# Mutating a nanobody against a TfoX C-terminal domain-containing protein

Target, a TfoX C-terminal domain-containing protein from Pseudomonadota: MRNIGKVSRLWLREIEVYNLNDLKACGAIAAYHMIKSIHPNATLNLLWALEGAILDIDWREIPESRKHELSKQLIP

Starting binder, a 119-residue nanobody (VHH): QVQLVESGGGLVQAGGTLKLSCAASGSISSLARMAWYRQAPGKQRELVASIFRNGGTAYADSVKGRFTISKDNAENTLYLRMNSLKPEDTAVYYCKAMDLSGGTLLSYWGQGTQVTVSS

Modelled complex:
């Protein structure tokens, strides 16, 4: 998975997301929220990394409009 | 607390079809994820299919194209339709739910239903 390092892969396994197809089905927001509930130190960089993996782009290249859409879905 | 009860298992000939049900004691519409797992004798429990709150689904490679996961929010029931069954599909099938509505991710399991596929 692009953008997903060793630590993030371990975290994804904890929420039983094992591959890219699982992540696409889950969506970046749901995966982020489940991980955050176990690992409160997870940051928005994780959310961008997950979305970038789904889109198959570098997370730094995610359009700002998409980041805005994702931010509206976050639980405060 | 969510209680899960599986049903619909049984003995079926290879090539046959079964539909498993998992009845939940409460609303499933807010659950983060529901899934089917299976465990064959002498093997580790494995994920078969997932359905997420957004409706997205994912399947293990061994069942893709043959099995369909679905849910009915009005009936609070998860389903697994299994087509073209093979002896290797013989296992105890478990329903799982993951709930995040309380802020902490909680998991609930059913007790399982036996599926046996004879050749």
């Amino acid at each position: 998975m692009r953008n997903i390092g060793k630590v993030s892969r371990l975290w994804l396994r904890e929420i039983e997301v094992y591959n890219l197809n699982d992540l696409k089905a889950c969506g970046a927001i749901a995966a982020y929220h489940m991980i955050k509930s176990i690992h409160p130190n997870a940051t928005l960089n994780l959310l961008w990394a997950l979305e970038g993996a789904i889109l198959d782009i570098d997370w730094r290249e995610i359009p700002e409009s998409r980041k805005h859409e994702l931010s509206k879905q976050l639980i405060p | 607390q969510v209680q899960l009860v599986e049903s619909g298992g049984g003995l079926v000939q290879a090539g046959g079809t079964l539909k498993l049900s998992c009845a939940a004691s409460g609303s499933i519409s807010s659950l983060a994820r529901m899934a089917w797992y299976r465990q064959a004798p002498g093997k580790q429990r494995e994920l078969v299919a997932s359905i997420f709150r957004n409706g997205g689904t994912a399947y293990a490679d061994s069942v893709k194209g043959r099995f369909t996961i679905s849910k009915d929010n009005a009936e609070n029931t998860l389903y697994l339709r299994m087509n073209s069954l093979k002896p290797e599909d013989t296992a105890v099938y478990y329903c799982k739910a993951m709930d995040l509505s309380g802020g902490t991710l909680l998991s609930y399991w059913g007790q399982g239903t036996q599926v046996t596929v004879s050749s």

Residues are numbered sequentially along each chain, not by an antibody scheme. The target site comprised a loop bearing E16, V17 and Y18, and nearby helical residues including I15, D22, A25, C26, H33 and M34.

In the starting design, binder R33, Y37 and K96 surrounded the acidic target E16. CDR2 lay against target D22, A25 and C26, while CDR3 reached target I15, H33 and M34. All structures and effects on binding were computed, not measured. Each variant was built on the best design so far, called the baseline, and compared with it.

## 1. F52W

Binder F52, in CDR2, rested against target A25 and C26. Computed against the baseline, F52W was strongly positive for binding. W52 kept those contacts and also reached target V17 and M34, so the larger indole ring probably covered this hydrophobic patch more fully. F52W was carried forward.

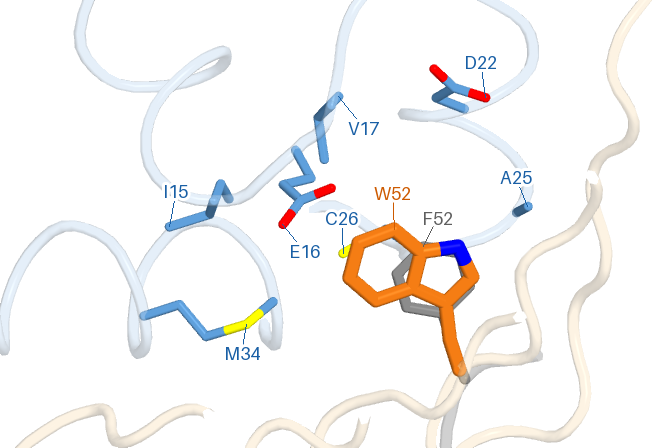
F52W, with the old side chain in gray, the new one in orange and target residues, including V17, A25, C26 and M34, in blue. Dashes in these pictures mark polar contacts in a single prediction; the description keeps to bonds found in a majority of the models.

## 2. L100W

L100W enlarged a CDR3 leucine that touched target H33 and M34. The variant was predicted to perform far worse than the baseline and was dropped. It could not be placed reliably on the target. The bulky ring may have been hard to accommodate with the rest of the interface as it stood.

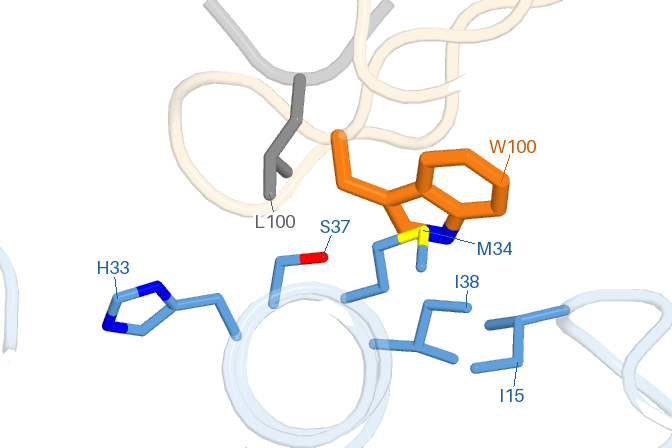
L100W beside target H33, M34, S37 and I38.

## 3. S50V

S50V replaced a CDR2 serine that had no lasting contact with the target. Modelled binding worsened sharply, and S50 was retained. Valine made no lasting contact either, so the contacts did not explain the loss.

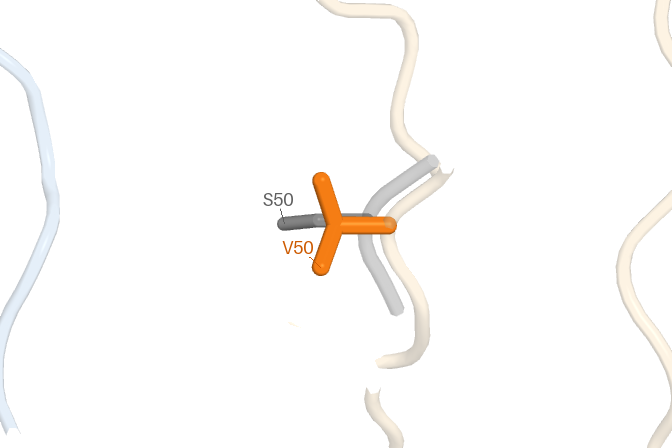
S50V, with no target residue near enough to be drawn.

## 4. K96F

Binder K96, in CDR3, formed a salt bridge with target E16. In the prediction, the K96F variant performed far worse than the baseline and was discarded. No dependable binding orientation emerged, plausibly because an uncharged ring could not replace lysine as a partner for the carboxylate.

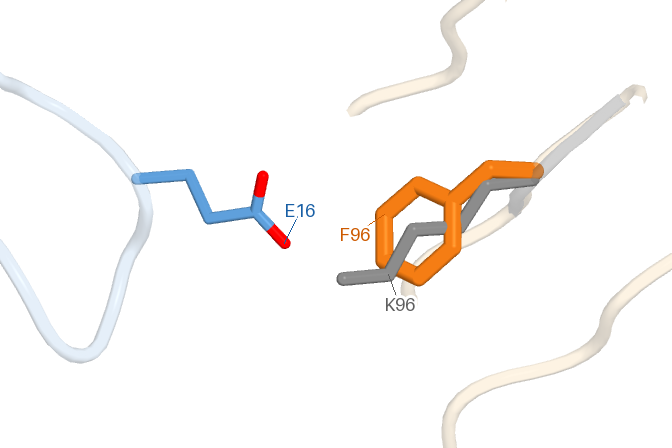
K96F near target E16, with the variant laid onto the baseline pose.

## 5. S50V, L100W and T104R

This variant combined S50V in CDR2 with L100W and T104R in CDR3. Of the old residues, only L100 consistently touched the target, at H33 and M34. The combination was predicted to be strongly affinity-lowering and was not kept. Its placement was uncertain. T104R evidently did not rescue the other mutations, though its own effect was not isolated.

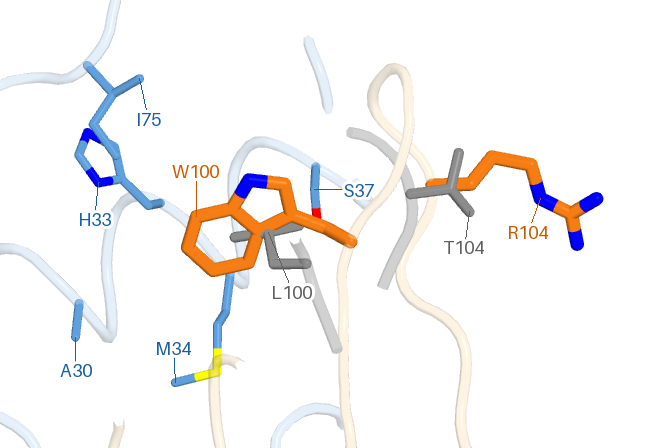
L100W and T104R with target A30, H33, M34, S37 and I75.

## 6. W52K

W52K put a flexible, charged side chain where the CDR2 tryptophan had covered target V17, A25, C26 and M34. Predicted binding strength was far lower than for the baseline, so W52 stayed. The complex had no well-defined arrangement. Lysine probably lacked the broad nonpolar face suited to this patch, and burying its charge would be costly.

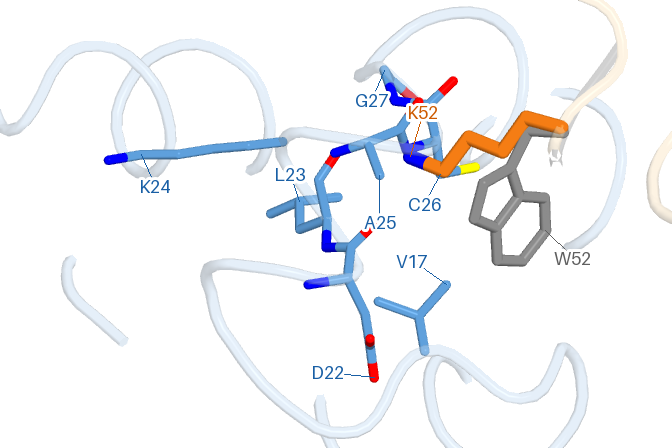
W52K laid onto the baseline pose, near target V17, D22, A25 and C26.

## 7. K96N

K96N exchanged the CDR3 lysine paired with target E16 for a shorter, neutral amide. The computed result was strongly negative for binding, and the baseline stood. The nanobody again lacked a reliable pose. Together with K96F, this suggested that the position needed lysine's charge or reach, and that polarity alone was insufficient.

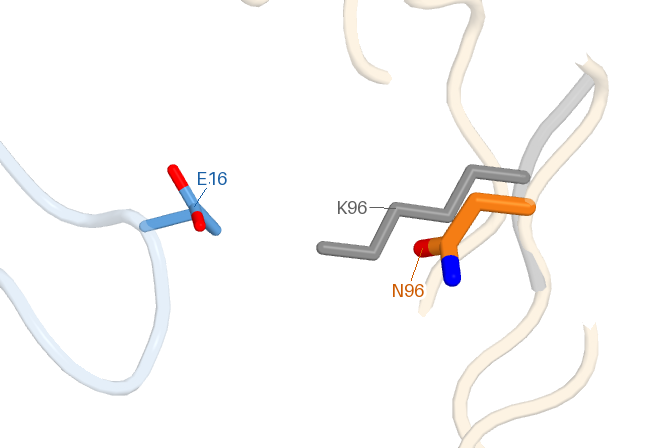
K96N and target E16.

## 8. G56Q, T57A and L100K

G56Q and T57A changed CDR2 residues that only grazed target A25, while L100K replaced the CDR3 leucine against target H33 and M34. The variant was predicted to perform far worse than the baseline and was set aside. No trustworthy complex emerged. A charge beside target M34 or the loss of glycine's backbone freedom could have contributed, but the effects could not be separated.

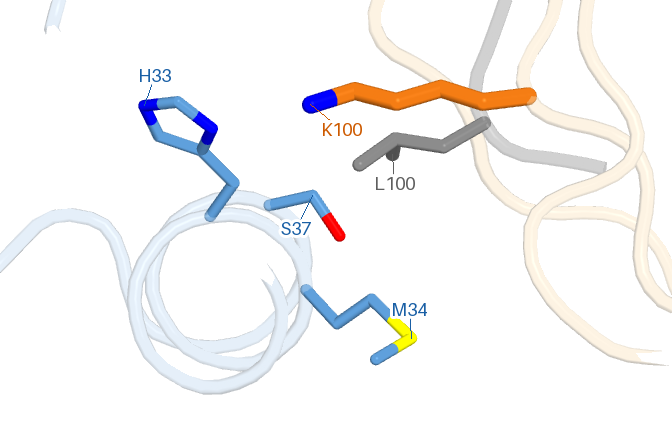
L100K laid onto the baseline pose, beside target H33, M34 and S37.

## 9. L100G

L100G removed the CDR3 side chain that met target H33 and M34. Predicted binding worsened greatly, and leucine was retained. The binder's position became uncertain. Glycine presumably gave up contact with that helix and may also have loosened the loop.

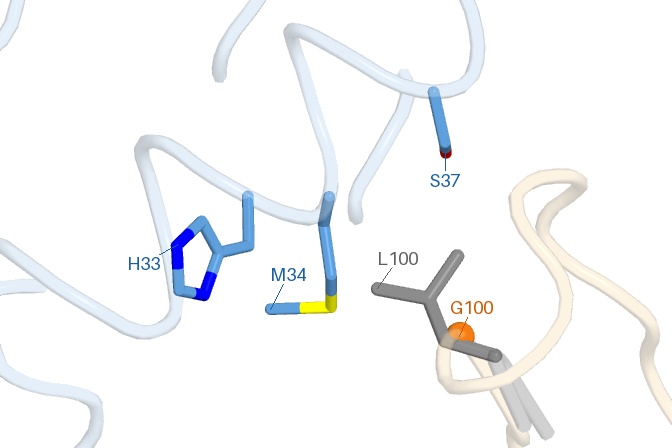
L100G with target H33, M34 and S37.

## 10. M98R

Binder M98, in CDR3, lay against target I15. As modelled, the M98R variant performed better than the baseline.

R98 hydrogen-bonded to the backbone of target E14 and lay along target E16, forming a salt bridge with it. Binder W52 also gained contact with target E16, while binder Y37 lost its hydrogen bond to that residue. A long, positively charged hydrogen-bond donor probably suited this acidic stretch better than methionine did. M98R joined F52W in the baseline.

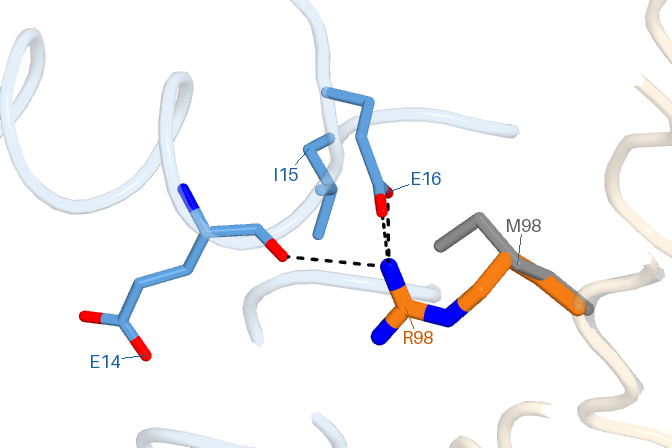
M98R beside target E14, I15 and E16.

## 11. S50V, L100W and T104R

S50V, L100W and T104R were applied again, now with binder R98 present. Binder L100 still touched target H33 and M34, whereas S50 and T104 had no persistent target partners. The set was predicted to be strongly affinity-lowering and was dropped. As in variant 5, no reliable pose was found, so M98R had not made the combination acceptable.

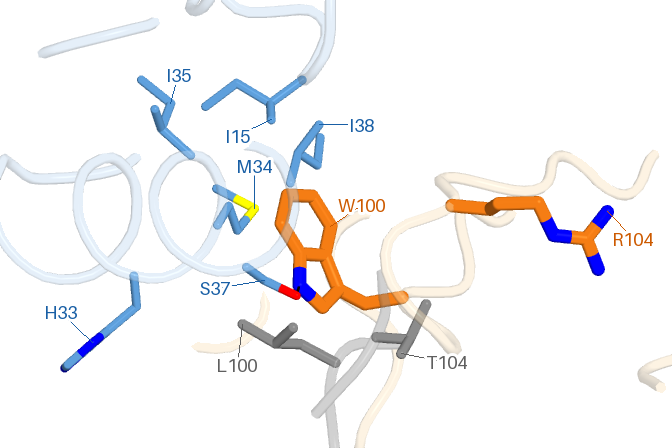
L100W and T104R near target I15, H33, M34, S37 and I38.

## 12. S50V

S50V was made alone on the updated baseline, where the CDR2 serine remained out of steady contact with the target. Computed binding strength was far lower than for the baseline, which was left unchanged. This time the pose was also uncertain. The contacts offered no explanation, although the branched valine may have crowded neighbouring binder side chains.

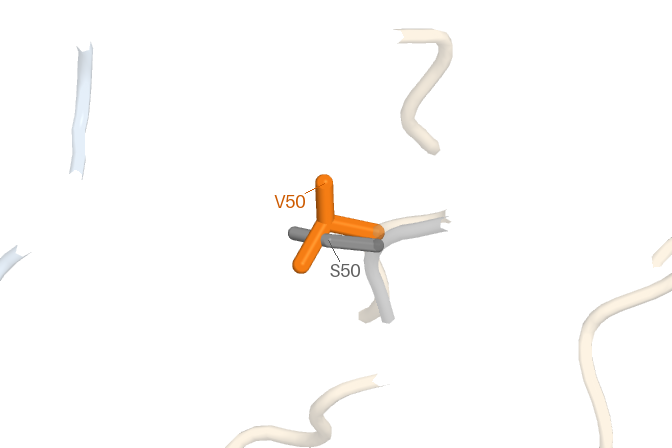
S50V in close-up, with no target residue within drawing range.

## 13. R33L

Binder R33, in CDR1, lay against target E16 and formed a salt bridge with it. Computed against the baseline, R33L was strongly negative for binding and was not adopted.

L33 still touched target E16 but could not pair with its charge. Binder W52 gained target D22, but both W52 and binder L100 lost target M34, and binder R98 no longer lay along target E16. The penalty may have come from giving up the salt bridge while the surrounding packing also loosened.

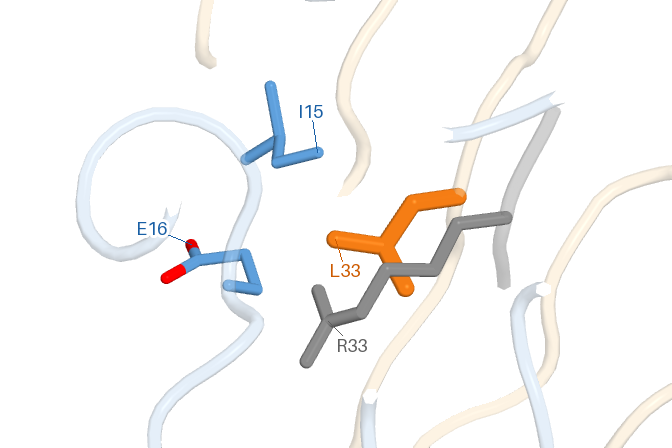
R33L with target I15 and E16.

## 14. W52N

W52N placed a small polar residue where the CDR2 indole spanned target E16, V17, A25, C26 and M34. The variant was predicted to perform far worse than the baseline and was discarded. It had no dependable placement. As with lysine, the likely cause was the loss of a wide hydrophobic surface.

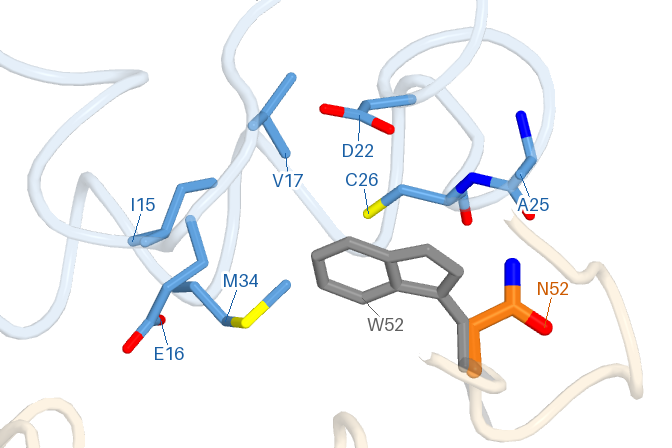
W52N laid onto the baseline pose, among target E16, V17, A25, C26 and M34.

## 15. R53G

R53G removed a CDR2 arginine with no consistent target contact. Modelled binding worsened, and R53 was kept.

Glycine did not engage the target either, but contacts shifted elsewhere. Binder L31 gained target A30 and M34, binder A32 lost target M34, and binder L100 moved from target H33 to S37. Binder R98 also lost its salt bridge with target E16. R53 may therefore have helped indirectly, by supporting the shape of the binding loops.

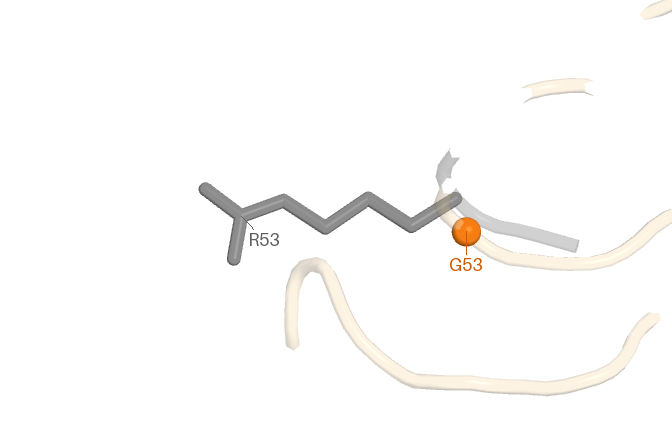
R53G, with no target residue close enough to appear.

## 16. W52F

W52F restored the original CDR2 phenylalanine in place of the tryptophan touching target E16, V17, A25, C26 and M34. In the prediction, the variant performed far worse than the baseline, so tryptophan remained. The pose was no longer well defined. In agreement with variant 1, an aromatic ring alone seemed insufficient to match the larger indole.

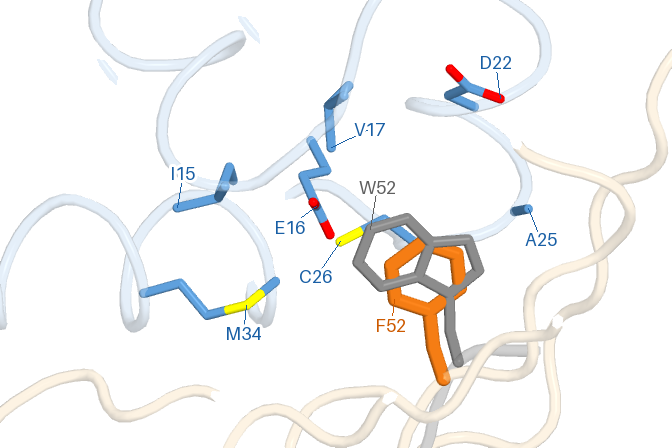
W52F near target E16, V17, A25, C26 and M34.

## 17. R33Y, W52M and G56L

R33Y replaced the CDR1 salt-bridge partner of target E16. In CDR2, W52M replaced the ring over target E16, V17, A25, C26 and M34, and G56L enlarged a residue that brushed target A25. The variant was predicted to be strongly affinity-lowering and was not carried forward.

The nanobody adopted a different pose. Its Y33 met target C26, A30 and M34, its M52 met target I29, A30, H33 and I75, and its L56 met target I29 and Q73. These contacts apparently did not make up for the original arrangement, though no single mutation could be blamed.

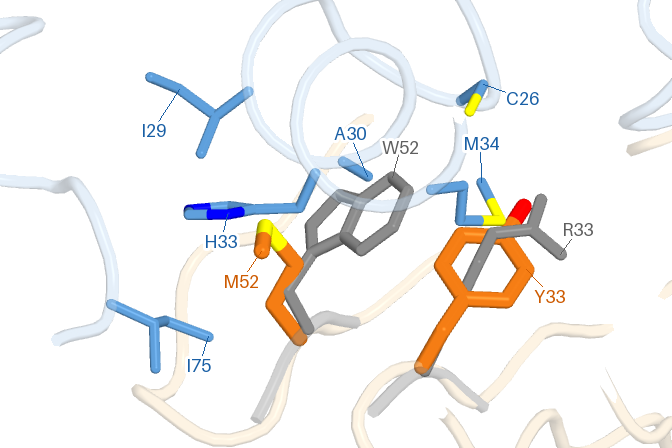
W52M and R33Y near target C26, I29, A30, H33, M34 and I75, with the old binder laid onto the new pose.

## 18. R33S, S50V and L100W

R33S shortened the CDR1 arginine paired with target E16, S50V changed the CDR2 serine that lacked a steady partner, and L100W enlarged the CDR3 leucine against target H33 and M34. Predicted binding strength was higher than for the baseline, and all three mutations were kept.

S33 only skimmed target E16, but binder V50 and L47 now pressed against that residue, and binder Y37 regained its hydrogen bond to it. Binder W100 hydrogen-bonded to target S37, and binder W52 to the backbone of target I15. Binder R98 lost its packing and salt bridge with target E16.

S50V and L100W had each fared far worse alone, as they had together with T104R, always with R33 present. One inference is that the small serine freed room for target E16 to settle against V50, in an arrangement that also accommodated W100. R33S was never tried alone, so the gain belonged to the combination.

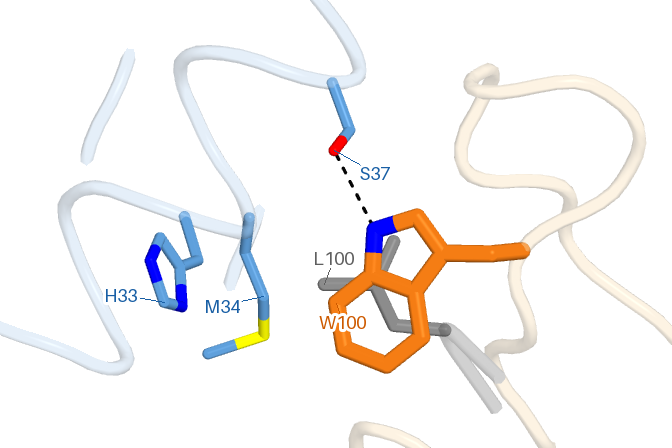
L100W with target H33, M34 and S37.

## The final design

The best design overall was variant 18, carrying R33S, S50V, F52W, M98R and L100W. It was predicted to bind far better than the starting nanobody, and its interface was modelled with confidence.

Final sequence: QVQLVESGGGLVQAGGTLKLSCAASGSISSLASMAWYRQAPGKQRELVAVIWRNGGTAYADSVKGRFTISKDNAENTLYLRMNSLKPEDTAVYYCKARDWSGGTLLSYWGQGTQVTVSS

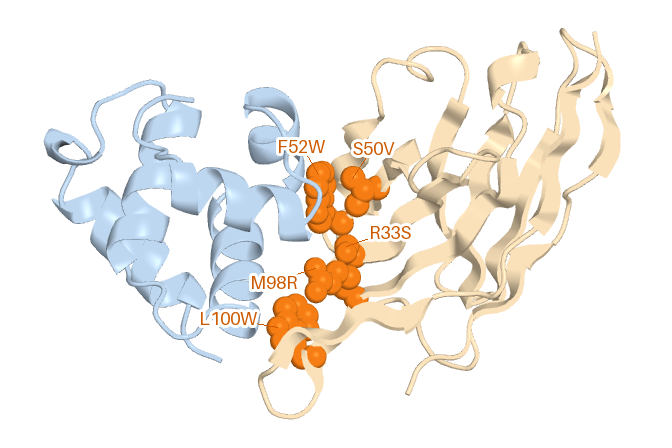
The final complex, with the target in pale blue, the binder in pale orange and the side chains that differ from the start as orange spheres.

## What this target wants from a binder

The predictions favored tryptophan at binder position 52, covering target V17, A25, C26 and M34 and hydrogen-bonding to the target I15 backbone. They also favored lysine at position 96 to pair with target E16, which binder Y37, L47 and V50 surrounded in the final design. At position 98 they preferred arginine to methionine, and its lasting contact was a hydrogen bond to the target E14 backbone.

Several unmutated residues completed the modelled interface. Binder N54 hydrogen-bonded to the backbone of target A25 and C26, binder A58 met target D22, and binder L105 lay against target M34, S37 and I38.

The predictions disfavored smaller or polar residues at binder position 52, neutral replacements at 96, leucine at 33, and glycine at 53 or 100. Positions 33, 50 and 100 were best treated as a set: with arginine at 33, S50 and L100 were preferred, while V50 and W100 were favored only together with serine at 33.